The target was an HMA domain-containing protein from Alphaproteobacteria.

Target sequence: MEDRGVTTMQFLVPDMTCGSCVKHVREAITALDSSATVEADTVERKISVSTTALQADVEKALADDGYPVTAI

Starting antibody Fv, numbered sequentially along each chain: VH: EVQLVESGGGLVQPGRSLRLSCTASGFTLSEYDMDWVRQAPGKGLEWVAEIFDKLHGGHTEYAESVKGRFTISRDDSKSIVYLQMNSLRTEDTALYYCTRELSGTGGKFTVPNMNVWGKGTTVTVSS VL: DIQMTQSPSSVSASVGDRVTITCRASQSVMKYLNWYQQKPGKAPKLLIYKANILQSGVPSRFSGSGSGTDFTLTISSLQPEDFASYFCQQVHNDRYTFGGGTKVEME

Modelled complex:
């Protein structure tokens, strides 16, 4: 049963301006949840995250790595 | 065994072109971001170019010193990365390394780092 | 581009010495900094990534510290195989600039 605890979240990531920024954002989330998936759009500076981690923990991990976010 | 083998280096006159190849073995090239790094004789390392893995759009980036003159590309079906170098200058003289990052899909999205290096191929630009 | 300044450019040391190499960035790179070792005639080898995480197989005598603009590589007790050049590299932005290098040589 794969759907227990997995949720999809979306964030604006204003500081994700380049390709290496996407790598940093992905690293921060996968360090928190190694099975998470991240889709990134550097033009709109948005990410979509599928994870078992809590939204507040994802937000904190990203902010701690320099990428404060807004849930959408 | 994970290996990168560069080829295509040589002696060329300024203003000419040269194409470097990097043959990858022992891993699935399409899952990794790849770079070129050069080292002029007796000098330090200079990052040259990057290409993202195909699943992440194949984005490319270049050092300012080579932007507009060099093009990085990949043929994942042949496990080869290329560096097309146009309008070569004497300051492009260096040993050119092909490198693999641990930051693509195959690397489980770690921060960018060059954990596999080839032995390099020498480019000499001289009249 | 983010400028990376390493110091010292060279150091003479003996086996058993503690060696400290510094790297300064022209603007914050947060913790997105790597360290490489290069022996003469060989390709560089990754030692440390994300400022302080040792690459697999790297001896524990190597350590990294710092964030923002100031970073340090420390070799706690120099071994004969550690005489080499060391390079920092920032990977914060899209242009992964290296420092100028530090050569560690036998006194």
């Amino acid at each position: 049963m794969e759907d227990r605890g997995v949720t999809t979240m979306q964030f604006l990531v204003p500081d994700m301006t380049c390709g290496s920024c996407v790598k940093h954002v992905r690293e921060a989330i996968t360090a928190l949840d190694s099975s998470a998936t991240v889709e990134a759009d550097t033009v709109e500076r948005k990410i979509s995250v599928s994870t078992t981690a809590l939204q507040a923990d994802v937000e904190k991990a990203l902010a701690d790595d320099g990428y404060p976010v807004t849930a959408i | 065994e994970v290996q990168l083998v560069e080829s295509g280096g040589g002696l060329v006159q300024p203003g000419r072109s040269l194409r470097l190849s990097c043959t990858a073995s022992g891993f699935t090239l399409s899952e990794y971001d790849m770079d070129w790094v050069r080292q002029a004789p007796g000098k330090g390392l200079e990052w040259v170019a990057e290409i993202f893995d195909k699943l992440h759009g194949g984005h490319t980036e270049y050092a300012e010193s080579v932007k507009g003159r060099f093009t990085i590309s990949r043929d994942d079906s042949k496990s080869i990365v290329y560096l097309q170098m146009n309008s070569l200058r004497t300051e492009d003289t260096a040993l050119y390394y092909c490198t693999r990052e641990l930051s693509g899909t195959g690397g489980k999205f770690t921060v960018p780092n060059m954990n596999v290096w080839g032995k390099g191929t020498t480019v000499t630009v001289s009249s | 581009d983010i400028q990376m300044t390493q110091s010292p450019s060279s150091v003479s040391a003996s086996v058993g010495d503690r060696v400290t190499i510094t790297c300064r960035a022209s603007q914050s790179v947060m913790k997105y900094l790597n360290w490489y070792q290069q022996k003469p005639g060989k390709a560089p080898k990754l030692l440390i990534y994300k400022a302080n995480i040792l690459q697999s197989g790297v001896p524990s005598r190597f350590s990294g510290s710092g964030s923002g603009t100031d970073f340090t590589l420390t070799i706690s007790s120099l071994q004969p195989e550690d005489f080499a050049s060391y390079f920092c590299q920032q990977v914060h932005n899209d242009r992964y600039t290296f420092g100028g290098g530090t050569k560690v040589e036998m006194e």

All structures and binding effects described here were computed from modelled interfaces, and none was measured.

The first step, heavy-chain Phe109Pro + light-chain His92Pro, scored far below the starting design, which remained the template. Phe109, in CDR-H3, had rested against target Arg26 and Thr30, while the backbone of His92, in CDR-L3, had hydrogen-bonded to target Ser20. The variant could not be placed reliably on the target. Proline restricts the backbone and lacks an amide hydrogen, so either change may have distorted its loop.

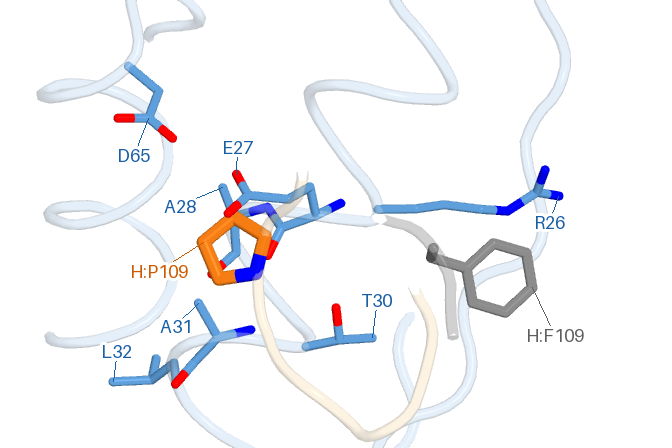
Heavy-chain Phe109Pro is overlaid on the template's pose near target Arg26, Glu27 and Thr30, with the old side chain gray, the new one orange and target residues blue. These views use one predicted model apiece and draw its polar contacts as dashes; the text counts only contacts that most of the models share.

With heavy-chain Met34Ile, predicted affinity rose, and the variant became the template. Neither side chain at this CDR-H1 position kept a steady contact with the target, although light-chain Tyr32 gained packing against target Tyr67. The branched isoleucine may have adjusted how the loops were supported, but the contacts offered no direct explanation.

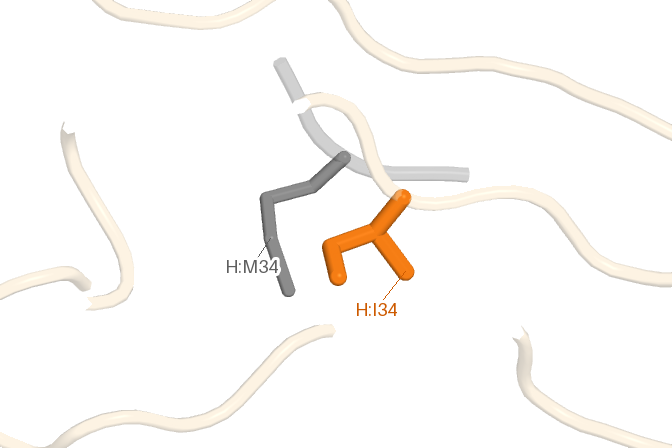
Heavy-chain Met34Ile is shown with no target residue near enough to be drawn.

Light-chain Val91Arg underperformed the template in silico and was dropped. This CDR-L3 position kept its backbone hydrogen bond to target His24, but the arginine brought a positive charge close to target Lys23. Packing was also lost between heavy-chain Phe109 and target Arg26, and between heavy-chain Val111 and target Glu27. Charge repulsion and added bulk probably disturbed the fit.

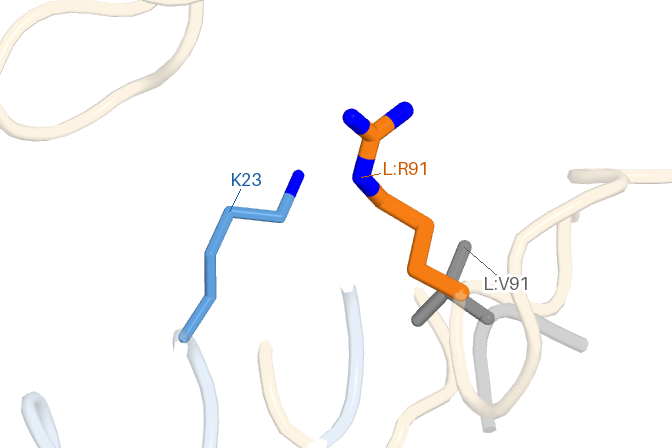
Light-chain Val91Arg appears beside target Lys23.

The next step, heavy-chain Asp33Glu + light-chain Tyr32Arg + light-chain Asn93Pro, came out far behind in the prediction. In the template, Asp33 of CDR-H1 formed a salt bridge with target Lys23. Tyr32 of CDR-L1 lay against target His24 and Tyr67 and hydrogen-bonded to the backbone of target Asp65, and the Asn93 backbone bonded to target Ser20. No dependable model of the new complex emerged, so the damage could not be assigned to any one change, and none was kept.

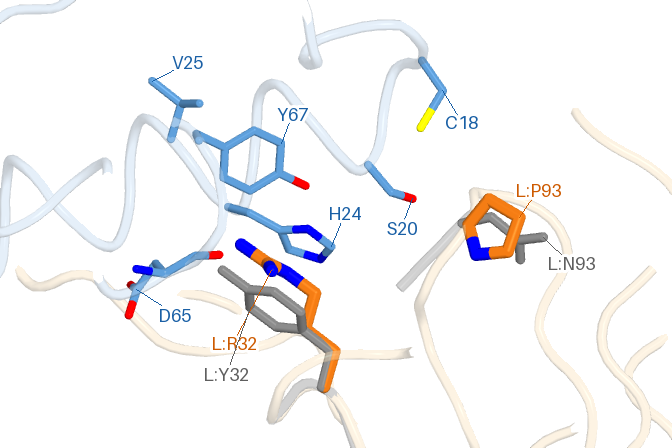
Light-chain Tyr32Arg + Asn93Pro are superimposed on the template's pose, with target Ser20, His24, Asp65 and Tyr67.

Heavy-chain His56Arg + light-chain Arg95His was computed to be unfavorable, leaving the template as it was. His56, in CDR-H2, had hydrogen-bonded to target Arg26, whereas its replacement set two positive charges side by side. Light-chain position 95 had no lasting target contact in either form. Repulsion was therefore the likelier cause, though the changes were not tested separately.

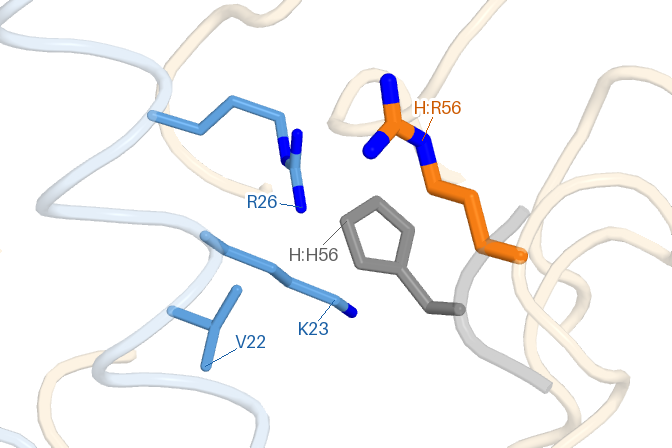
Heavy-chain His56Arg is drawn with target Val22, Lys23 and Arg26.

Heavy-chain Ser103Glu + light-chain Tyr32Trp + light-chain His92Ala outperformed the template in silico, and all three changes were carried forward. Ser103 had touched and hydrogen-bonded to target Lys23, but Glu103 found no steady partner despite its complementary charge. Trp32 preserved the packing on target His24 and the bond to the backbone of target Asp65, while leaning on Asp65 instead of Tyr67. Position 92 only grazed the target before and after.

Elsewhere, heavy-chain Thr105 gained hydrogen bonds to target Glu27 and Thr30, while heavy-chain His56 lost its bond to target Arg26 and light-chain Lys50 its salt bridge to target Glu27. A resettling of CDR-H3 may have contributed, but no single change could be credited.

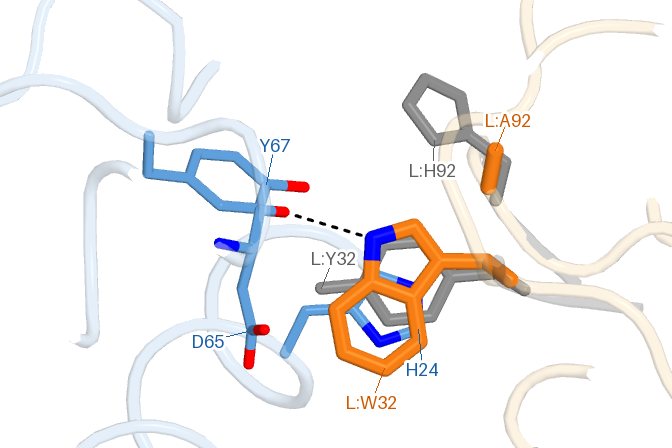
Light-chain Tyr32Trp + His92Ala are shown with target His24, Asp65 and Tyr67.

For heavy-chain Asp33Arg + heavy-chain Phe52Tyr + light-chain Asn93Gln, predicted affinity fell sharply, and the template stood. Asp33 had paired with target Lys23, Phe52 of CDR-H2 had covered target Gly19 and Lys23, and the Asn93 backbone had bonded to target Ser20. The variant's position on the target was uncertain. Reversing a charge next to the lysine was a plausible cause, although the added hydroxyl or the longer amide could also have mattered.

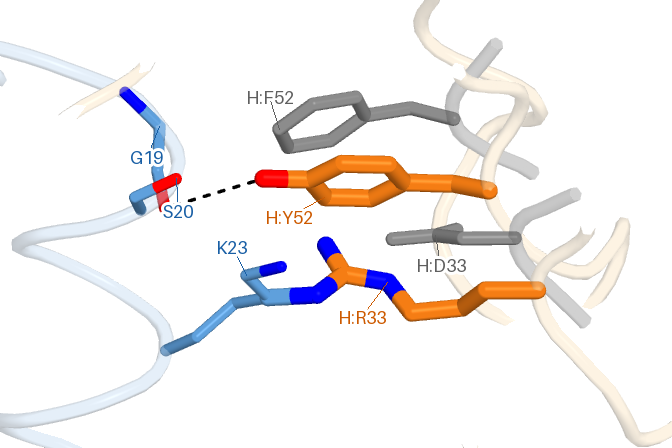
Heavy-chain Phe52Tyr + Asp33Arg appear with target Gly19, Ser20 and Lys23.

Heavy-chain Glu101Met + light-chain Trp32Leu + light-chain Asn93Arg scored far below the template and was discarded. The changes removed a CDR-H3 acid that had paired with target Lys23, took away the aromatic ring lying on target His24 and Asp65, and altered a residue whose backbone had bonded to target Ser20. Methionine cannot form a salt bridge, and leucine has no side-chain hydrogen-bond donor. Without a trustworthy pose, however, these remained only possible reasons.

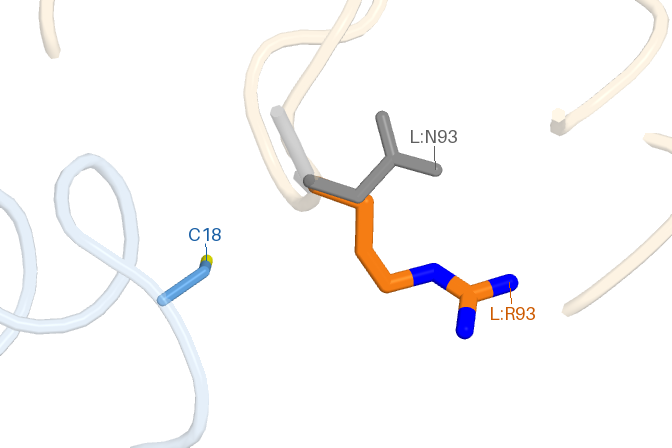
Light-chain Asn93Arg is laid onto the template's pose near target Cys18.

Heavy-chain Phe109Asp, on its own, was computed to be strongly unfavorable and was not kept. The phenyl ring had spread across Arg26, Glu27 and Thr30 of the target helix. Aspartate reached only Arg26, with which it formed a salt bridge. An ion pair carries a cost in shedding water, and this one apparently could not replace the broad packing of the ring.

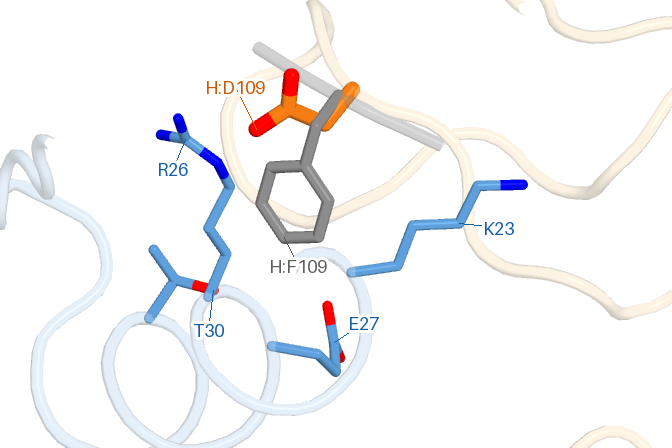
Heavy-chain Phe109Asp is shown against target Lys23, Arg26, Glu27 and Thr30.

Heavy-chain Gly106Thr + heavy-chain Thr110His + light-chain Ala92Val came out behind in the prediction, so the template was retained. Thr110 had only brushed target Lys23, whereas His110 packed against target Lys23, Arg26, Glu27 and Thr30 and made a backbone hydrogen bond to Glu27. Val92 gained a backbone bond to target His24, and Thr106 lost the glycine's faint contact with target Ser34. Meanwhile, heavy-chain Thr105 gave up its hydrogen bonds to the target. The new contacts did not add up to a better design, perhaps because they strained CDR-H3.

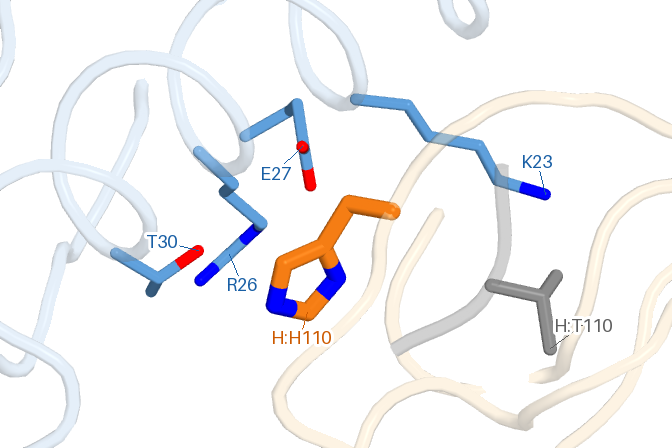
Heavy-chain Thr110His is drawn beside target Lys23, Arg26, Glu27 and Thr30.

Heavy-chain Phe52Val + Gly106Asn + Phe109Leu underperformed by a wide margin in silico and was set aside. Phe52 had packed against target Gly19 and Lys23, and Phe109 against target Arg26, Glu27 and Thr30, while Gly106 had scarcely met the target. No convincing bound arrangement was found. Smaller aliphatic side chains may have failed to fill the space of the rings, or the loop may have needed its flexible glycine.

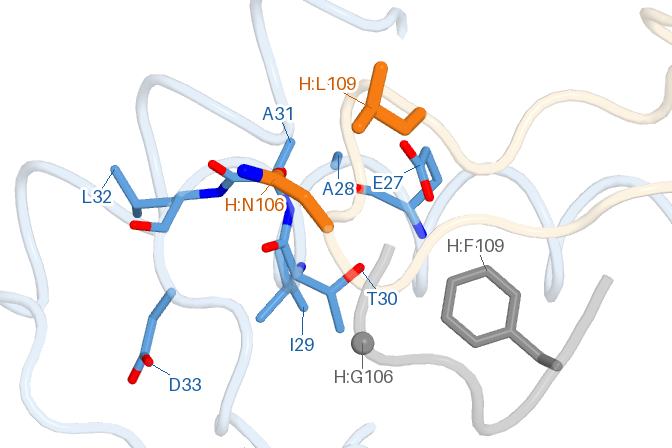
Heavy-chain Phe109Leu + Gly106Asn are overlaid on the template's pose, with target Glu27, Thr30 and Ala31.

Heavy-chain Phe109Arg + light-chain Lys50Arg + light-chain Val91Asp scored far below the template, which stayed in place. Arg109 merely skimmed the target helix where the ring had packed. In CDR-L2, Arg50 paired with target Glu27 instead of target Asp65, and Asp91 kept the backbone bond to target His24. Heavy-chain His56 gained contacts while heavy-chain Thr105 lost its hydrogen bonds. The result fitted a need for the ring at position 109, without isolating it.

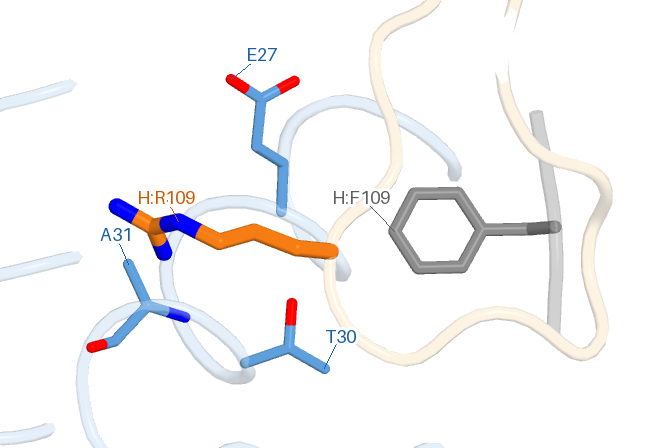
Heavy-chain Phe109Arg is shown with the old binder laid onto the new pose, near target Glu27, Thr30 and Ala31.

With light-chain Tyr96Gly, predicted affinity fell steeply, and the change was rejected. This CDR-L3 tyrosine had both packed against and hydrogen-bonded to target Ser20, and glycine did neither. In addition, heavy-chain Glu101 lost its salt bridge to target Lys23, and heavy-chain Glu103 came near the like charge of target Glu27. The tyrosine thus seemed to support the surrounding interface as well as making its own contacts.

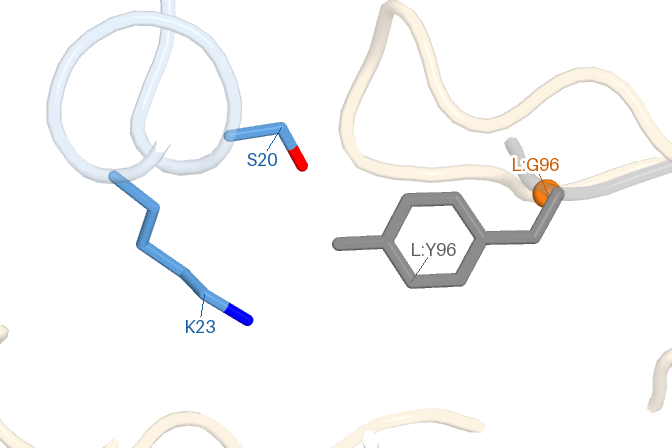
Light-chain Tyr96Gly appears with target Ser20 and Lys23.

Heavy-chain Asp33Gln + Gly104Lys + Pro112His was computed to be unfavorable and was not adopted. Gln33 offered target Lys23 a hydrogen bond in place of a salt bridge. His112 lost the proline's packing on target Lys23 and His24, and Lys104 lost the glycine's slight touch on target Glu27. Heavy-chain Asp53 took over from heavy-chain Glu50 as a partner of the target lysine, but this apparently did not make up for the losses.

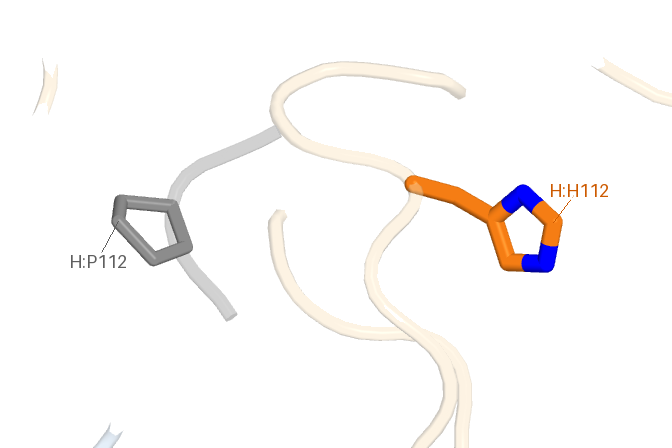
Heavy-chain Pro112His is shown with the old binder superimposed on the new pose and no target residue close enough to draw.

Light-chain Lys31Phe + Tyr96Asp came out far behind in the prediction, and the template was unchanged. Lys31, in CDR-L1, had packed against target Asp65 and formed a salt bridge with it, which phenylalanine cannot do. Tyr96 had held target Ser20. The variant yielded no reliable pose, but the outcome agreed with the earlier cost of removing that tyrosine.

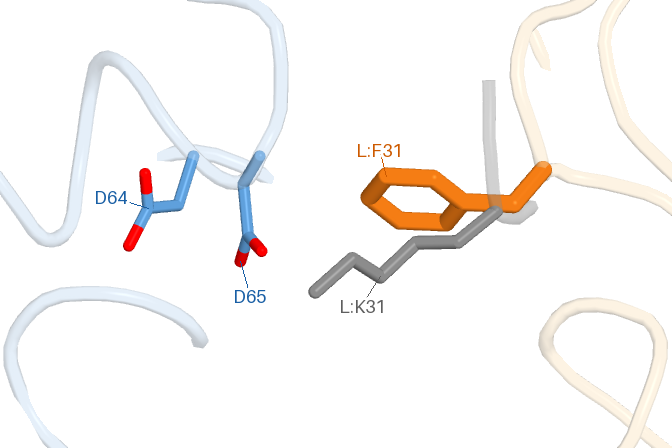
Light-chain Lys31Phe is drawn near target Asp64 and Asp65.

Heavy-chain Pro112Tyr greatly underperformed the template in silico and was dropped. The tyrosine still met target Lys23 and His24 and also reached target Ser20. However, heavy-chain Glu50 and Glu101 both lost their salt bridges to target Lys23, while heavy-chain Asp53 gained one. Together with the histidine variant, this suggested that a compact, rigid proline suited the space beside the lysine better than a large ring.

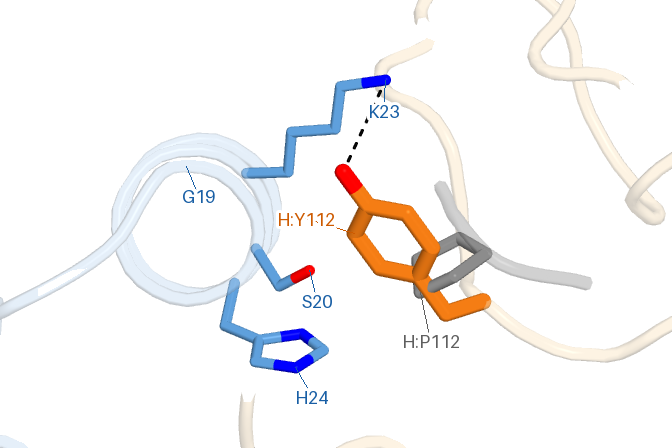
Heavy-chain Pro112Tyr is shown among target Gly19, Ser20, Lys23 and His24.

Heavy-chain Thr105Gln + Phe109Thr scored below the template, and neither change was kept. Gln105 retained a backbone bond to target Glu27 and packed against target Glu27 and Ala31, but lacked the threonine's other hydrogen bonds. Thr109 made only glancing contact with target Arg26 and Glu27. Reduced cover of the helix was again a likely contributor, even though heavy-chain His56 recovered its bond to target Arg26.

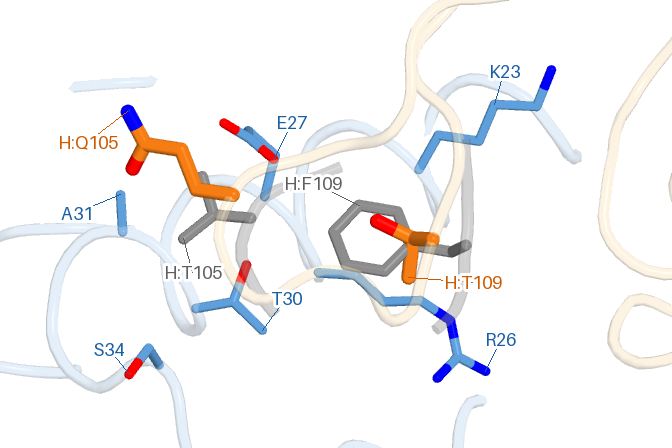
Heavy-chain Thr105Gln + Phe109Thr appear with target Arg26, Glu27, Thr30 and Ala31.

Heavy-chain Glu50Leu + light-chain Trp32Tyr came out ahead in the prediction and became the template. Leu50, in CDR-H2, gave up the salt bridge to target Lys23 and made no steady contact of its own. Heavy-chain Asp53 paired with that lysine instead, heavy-chain Asp33 packed against it, and heavy-chain Phe52 reached target Ser20. The restored Tyr32 lay on target His24 and Tyr67 and kept the bond to the backbone of target Asp65. The gain came despite the loss of the heavy-chain Thr105 hydrogen bonds. The acids may have been better arranged around the lysine, though the two changes could not be disentangled.

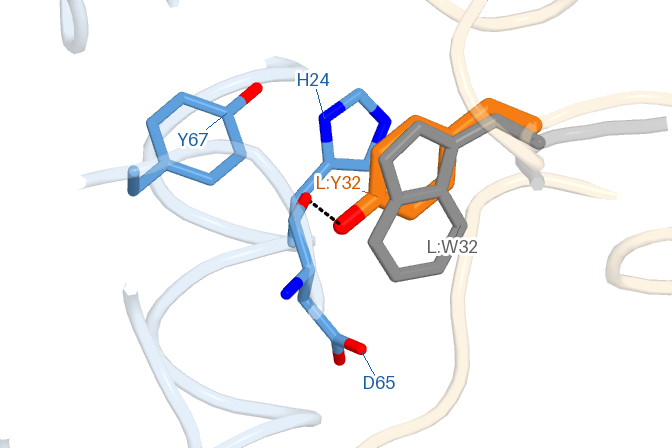
Light-chain Trp32Tyr is drawn with target His24, Asp65 and Tyr67.

This design was the best overall and scored far above the start, with a confidently predicted interface. It carried heavy-chain Met34Ile + Glu50Leu + Ser103Glu and light-chain His92Ala.

Final sequence: VH: EVQLVESGGGLVQPGRSLRLSCTASGFTLSEYDIDWVRQAPGKGLEWVALIFDKLHGGHTEYAESVKGRFTISRDDSKSIVYLQMNSLRTEDTALYYCTRELEGTGGKFTVPNMNVWGKGTTVTVSS VL: DIQMTQSPSSVSASVGDRVTITCRASQSVMKYLNWYQQKPGKAPKLLIYKANILQSGVPSRFSGSGSGTDFTLTISSLQPEDFASYFCQQVANDRYTFGGGTKVEME

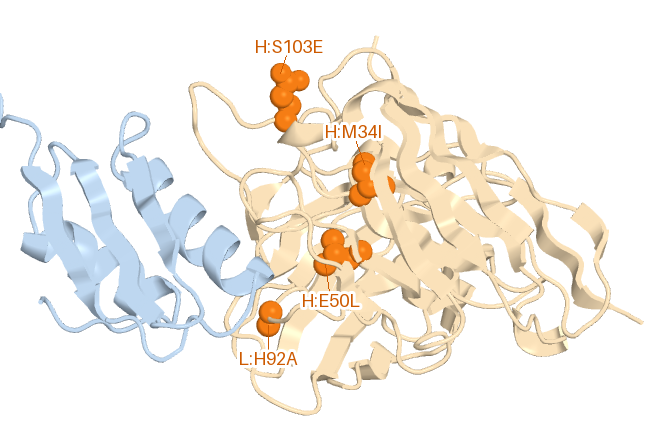
The whole final complex is shown with the target pale blue, the binder pale orange and the side chains that differ from the start as orange spheres.

Taken together, the predictions favored a binder that surrounded target Lys23 with acids at heavy-chain positions 33, 53 and 101, flanked by heavy-chain Phe52 and a compact Pro112. The acid at heavy-chain position 50 was dispensable in the final setting. Along target Arg26, Glu27 and Thr30, they favored the broad ring of heavy-chain Phe109, since every variant replacing it fell behind, though only aspartate was tested alone.

On the light chain, the predictions favored Tyr96 at target Ser20 and an aromatic hydrogen-bond donor at position 32, facing target His24 and the Asp65 backbone. The best design also kept light-chain Lys50 paired with target Glu27 and Asp65, and light-chain Asp94, which was never varied, bonded to target Gly19 and Ser20. The features to avoid, as computed, were positive charges near target Lys23 or Arg26, non-aromatic replacements for the contacting rings, bulk at heavy-chain position 112 and, less certainly, new prolines in CDR-L3. An added contact was no assurance of a predicted gain when it displaced the packing and charge pairs already there.